# Designing a minibinder against a replication initiator A N-terminal domain

An extended strand offers backbone hydrogen bonds to a partner, while neighbouring helices offer a patchwork of greasy and charged side chains. The site on this bacterial replication initiator A N-terminal domain-containing protein had both, and a 71-residue minibinder had to suit them at once. Every effect described here came from computed structures and their predicted interfaces, and none was confirmed by experiment.

Target sequence: MTNTIYIHQPEKIISFTRLPNFLFEAPSFKPLSNEAKVLYAFILRRAELSRKNGWEDEYGRIYLYYPICEVVALLHCGRQKAVNTLRELQYAGLVEIQKQGCGKPNRIYPKSYEAVPNTDFKKSGCGTPEG

Starting binder: EEEKERRLFLVPFNLDDGESVRVAVVVYEEDDFLHAAAYPIDDNGRPRPFSGKALVIAFLLAIERFVERRQ

At the start, the binder's third strand paired with the target strand from S15 to L19, and its helix lay near target F24, V38 and H76. Every swap was made in the binder, and each mutant was compared with the running best.

## A38->N and P47->K

Strand residue A38 made a backbone hydrogen bond to target S15, and loop residue P47 touched target H8 and P10. Predicted binding was essentially unchanged, so the starting design remained the running best. The mutant could not be placed reliably, leaving its contacts unknown.

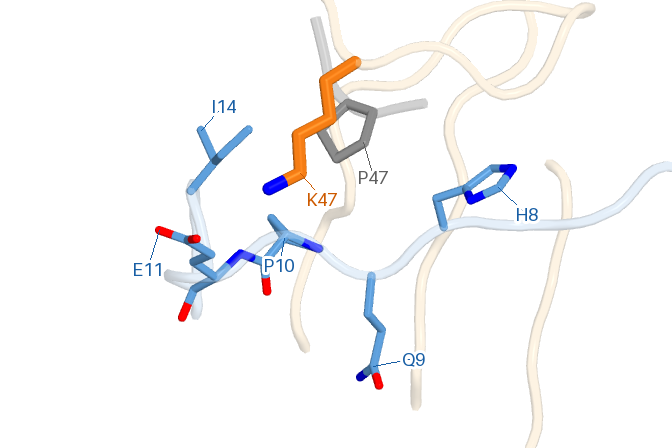
P47->K near target H8, P10 and E11, with the mutant laid onto the earlier pose, the old side chain gray, the new one orange and target residues blue. Throughout, dashed lines are the polar contacts of just the one model drawn; some don't hold up in repeat predictions, and the text doesn't count them.

## L34->Y and F59->A

On the strand, L34 hydrogen-bonded through its backbone to target L19 and N21 and touched target F24. Helix residue F59 lay against target S15 and T17. This mutant was expected to be a much stronger binder and became the running best.

Y34 kept the L19 bond, rested against target N21, F24 and E25, and hydrogen-bonded to E25, while A59 touched only T17. The binder repositioned, bringing P40 to target I13, V56 to target F42 and the F50 backbone to target K12. Tyrosine plausibly suited a partly polar patch, and alanine may have let the helix settle, but their contributions were not separated.

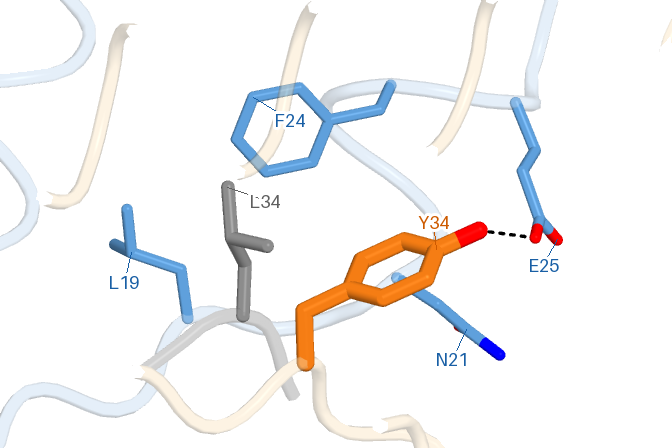
L34->Y beside target L19, N21, F24 and E25.

## D32->G and L55->E

Loop residue D32 shared a backbone hydrogen bond with target N21, and helix residue L55 touched target K12 and S15. The pair was predicted to destabilize the complex. G32 kept its bond, but E55 touched only S15, and binder P40 left target I13. Leucine may have suited the hydrocarbon stem of K12 better than glutamate did.

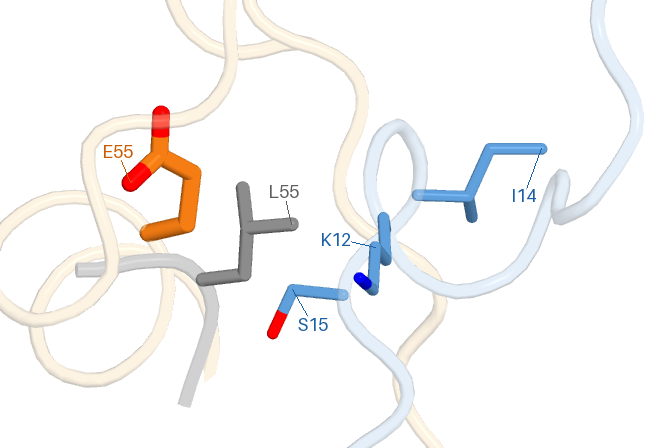
L55->E near target K12, I14 and S15.

## D32->G and A36->V

D32 and strand residue A36 made backbone hydrogen bonds to target N21 and T17, respectively. The result was a poorer predicted binder. Both bonds survived, yet the binder moved and F50 lost its bond to target K12. Glycine may have loosened the loop, or valine may have crowded the paired strands.

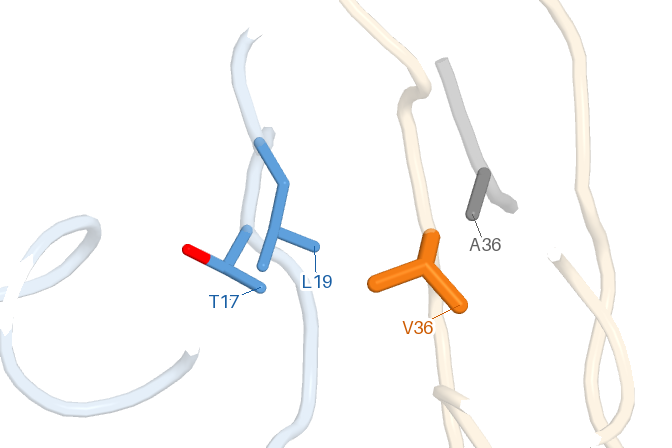
A36->V beside target T17 and L19.

## A37->L, F50->M and G52->R

A37 touched target F16 from the strand, loop residue F50 bonded to the target K12 backbone, and helix residue G52 only grazed K12. Together the swaps were predicted to stabilize the complex, and all were carried into the running best.

L37 reached target I14 as well as F16, and M50 kept the backbone bond. R52 lay against target K12 and F42, though close to the like charge of target R45. Added nonpolar contact probably helped, but no single swap could be credited.

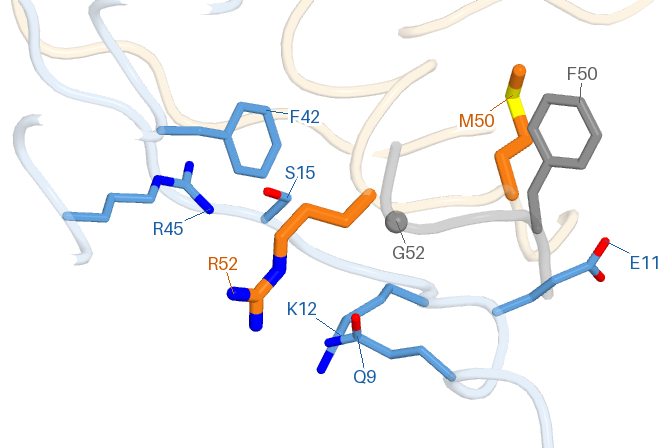
G52->R and F50->M near target K12, F42 and R45.

## D32->G and P40->E

D32 bonded to the target N21 backbone, and strand residue P40 rested on target I13. The mutant was expected to be a far weaker binder. G32 again kept its bond, but E40 found no lasting partner, and in the altered pose binder L37 lost target I14. A carboxylate was probably a poor replacement for proline's ring beside isoleucine.

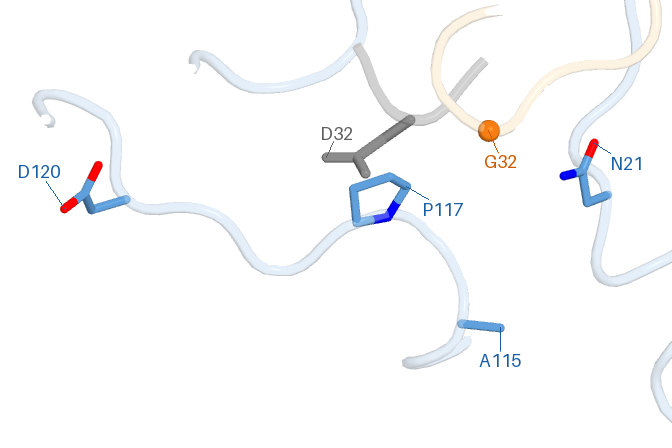
D32->G with target N21, A115, P117 and D120.

## K53->E and E64->P

In the helix, K53 touched target L75 and H76 and hydrogen-bonded to the L75 backbone. E64 touched target F24 and formed a salt bridge with target K37. These swaps were predicted to destabilize the complex severely.

E53 lay against target F42 and L74 instead, while P64 kept only the F24 contact. The lost hydrogen bond and salt bridge were likely costs, and proline, lacking an amide hydrogen, may have strained the helix.

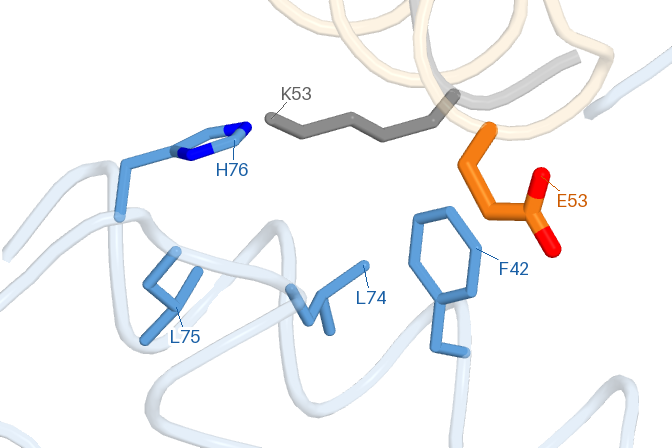
K53->E among target F42, L74, L75 and H76.

## Y34->R and K53->R

Y34 paired with target L19, touched target N21 and F24, and hydrogen-bonded to target E25, while K53 engaged target L75 and H76. This was a much poorer predicted binder. With no trustworthy pose, the cause stayed unclear, although arginine might have been expected to suit E25 and to mimic lysine.

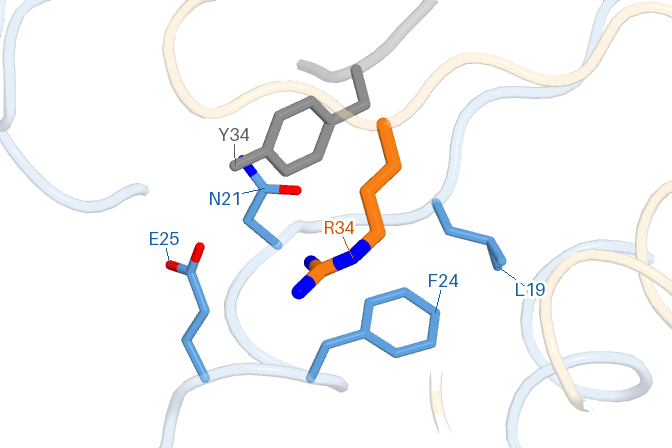
Y34->R near target L19, N21, F24 and E25.

## A38->W and L55->T

A38 bonded to the backbone of target S15, and L55 touched target K12 and S15. A far weaker binder was predicted. W38 kept the bond and leaned on S15, but T55 made no consistent contact. The binder shifted, losing target I13 from P40 and gaining contacts near the target's N-terminus. Tryptophan may have been too bulky here, and threonine too short.

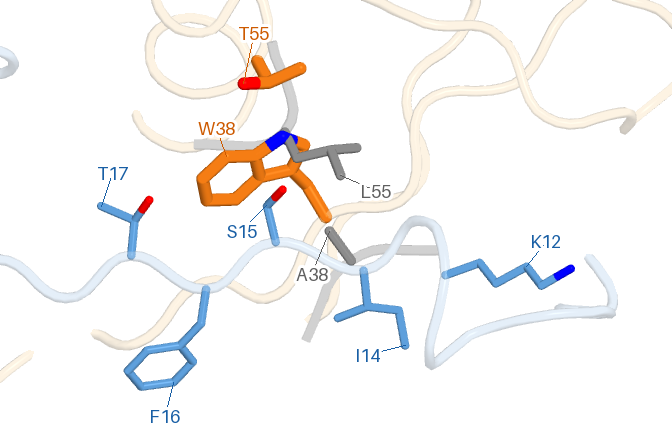
A38->W and L55->T near target K12, S15 and T17.

## M50->R and V67->N

M50 held a backbone bond to target K12, and helix residue V67 just brushed target F24. The swaps were predicted to destabilize the complex greatly. No dependable pose emerged, so it was only a guess that arginine repelled K12 or that polar asparagine suited F24 badly.

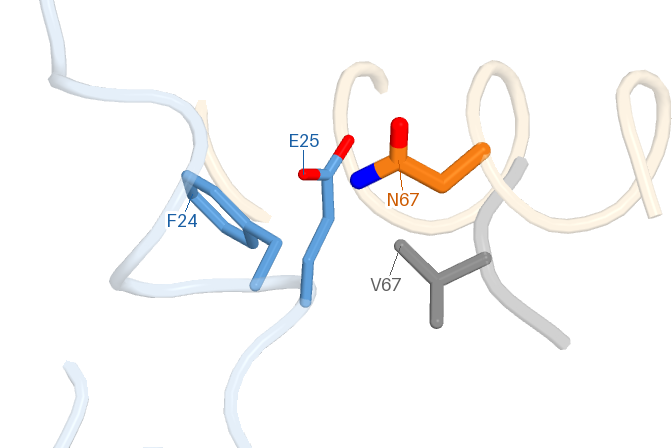
V67->N near target F24 and E25.

## R52->P and V67->I

R52 touched target K12 and F42 while sitting near target R45, and V67 had only marginal contact with target F24. The mutant was expected to be a stronger binder and took over as the running best.

P52 kept the F42 contact without placing a positive charge near R45, and proline is often tolerated at the start of a helix. The larger I67 made fuller contact with F24. Relief of repulsion, better packing or both could have accounted for the gain.

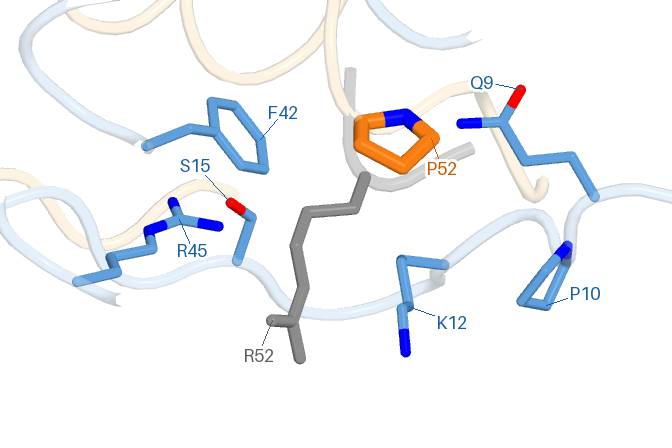
R52->P near target K12, F42 and R45.

## L37->E and L61->R

L37 lay against target F16, whereas helix residue L61 had no regular target partner. The mutant was a poorer predicted binder. E37 still touched F16 and R61 stayed out of the interface, but binder H35 lost F16 and M50 lost its bond to target K12. The aromatic ring probably favored a nonpolar neighbour.

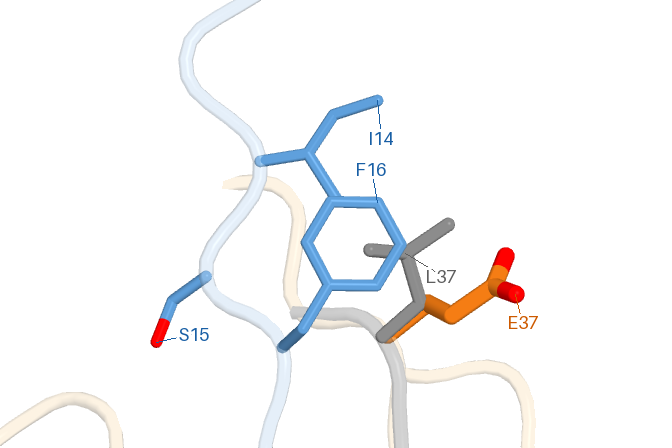
L37->E beside target I14, S15 and F16, with the old binder laid onto the new pose.

## L55->E and F66->I

L55 touched target K12 and S15, while helix residue F66 made no persistent target contact. This mutant was expected to be a much weaker binder. E55 again lost K12, binder P49 left target E11 and I13, and binder E29 lost its hydrogen bond to target N21. I66 found no partner either, so any effect it had was probably indirect.

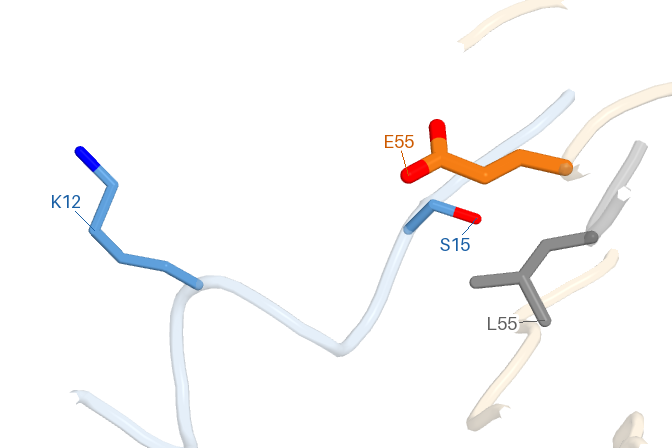
L55->E near target K12 and S15.

## S20->I and A36->V

S20, on the binder's second strand, lay outside the interface, and A36 bonded to the target T17 backbone. A large destabilization of the complex was predicted. I20 remained uninvolved, while V36 kept the bond and also touched T17. Binder H35 lost target F16, and P49 lost target E11 and I13, suggesting that extra bulk disturbed the wider fit.

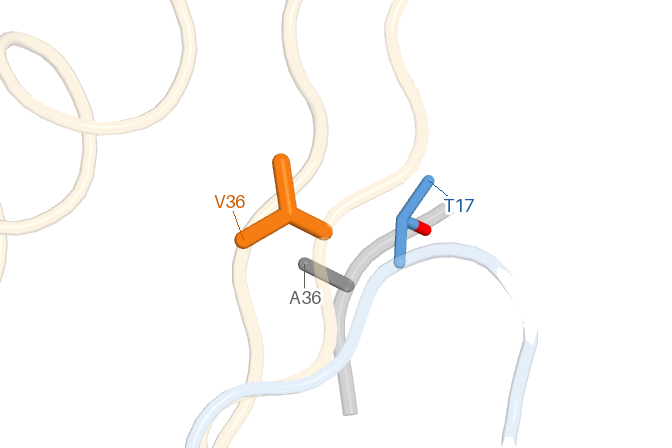
A36->V beside target T17.

## A36->V and A54->G

A36 paired with target T17, and helix residue A54 had no stable contact with the target. The outcome was a far poorer predicted binder. Neither position changed partners, but binder P49 lost target E11 and I13, and P52 lost target F42. Glycine may have weakened the helix. Still, valine at 36 had accompanied a predicted loss with every partner swap, hinting at limited room.

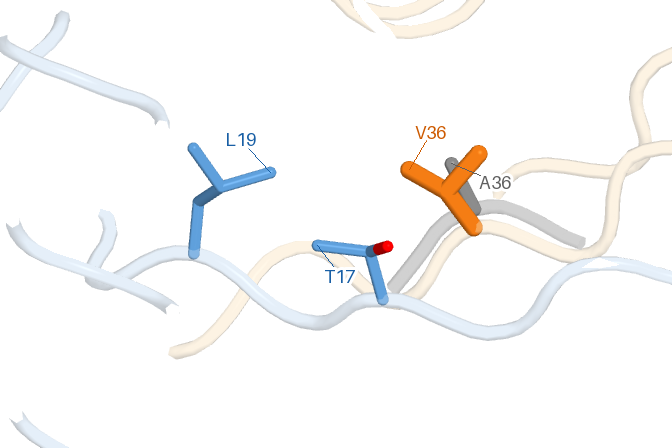
A36->V near target T17 and L19, with the old binder laid onto the new pose.

## F33->Q, K53->R and A59->L

Strand residue F33 covered target R18, L19 and P20, K53 engaged target L75 and H76, and A59 touched target T17. The combination was expected to be a far weaker binder. Its placement was too uncertain to read contacts from. Losing the aromatic ring, changing lysine's tip or crowding T17 could each have contributed.

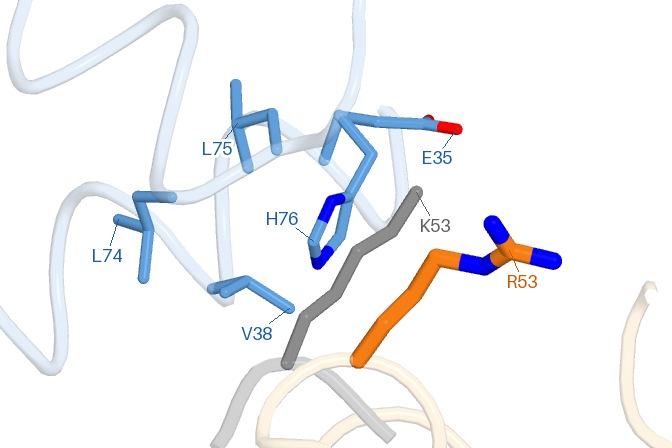
K53->R near target L74, L75 and H76, with the mutant laid onto the earlier pose.

## L37->E, A38->S and L55->E

L37 touched target F16, A38 paired with target S15, and L55 touched target K12 and S15. These changes were predicted to destabilize the complex. E37 and S38 kept their partners, and E55 gained a hydrogen bond to S15 but lost K12. Binder P49 and M50 also lost their hold on the target loop. The new bond apparently did not compensate for replacing both leucines with charged residues.

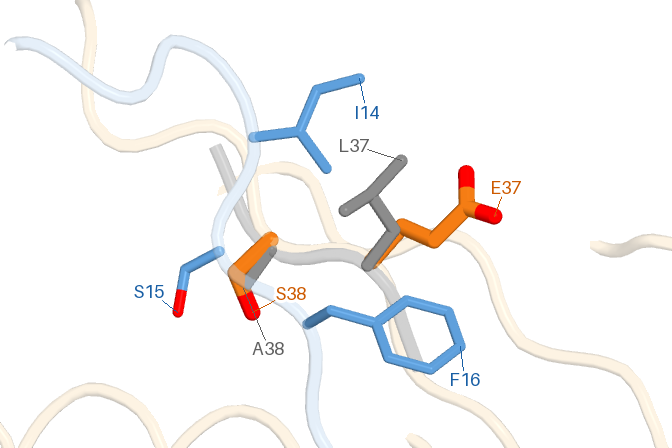
L37->E and A38->S beside target I14, S15 and F16.

## P52->T and I63->K

In the helix, P52 rested on target F42 and I63 on target F24. This mutant was a much poorer predicted binder. It gave no credible pose, though putting polar and charged groups against phenylalanines was a plausible cause.

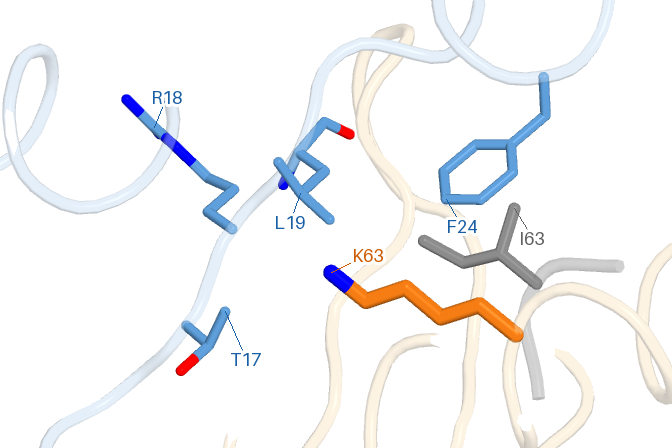
I63->K near target T17, L19 and F24.

## What the predictions favored

The best design overall came from the R52->P and V67->I mutant. Relative to the start it carried L34->Y, A37->L, F50->M, G52->P, F59->A and V67->I. It was expected to be a far stronger binder, and its interface was predicted with confidence.

Final binder: EEEKERRLFLVPFNLDDGESVRVAVVVYEEDDFYHALAYPIDDNGRPRPMSPKALVIAALLAIERFIERRQ

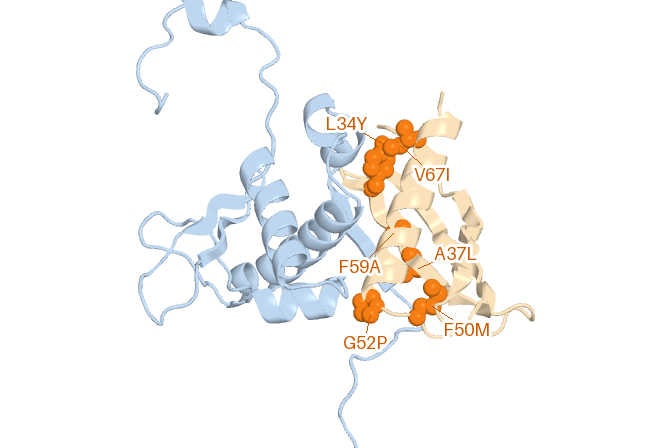
The final complex, with the target pale blue, the binder pale orange and the side chains that differ from the start as orange spheres.

Because swaps always came in groups, preferences at single positions remained inferences. The predictions favored backbone pairing from binder positions 32, 34, 36 and 38 to target N21, L19, T17 and S15, supported by a bond from M50 to target K12. Small alanines suited binder positions 36, 38 and 59, and tyrosine at 34 offered a ring for target F24 and a hydrogen bond for target E25.

Around that pairing, the models favored nonpolar side chains: binder F33 over target P20, L37 on target F16, P40 on target I13, P52 on target F42, L55 along target K12, and I63 and I67 on target F24. Lysine at 53 supplied a hydrogen bond to the target L75 backbone.

The predictions argued against charged or polar residues at those nonpolar positions, extra bulk at 36 or 38, glycine at 32, replacing K53, and proline well inside the helix.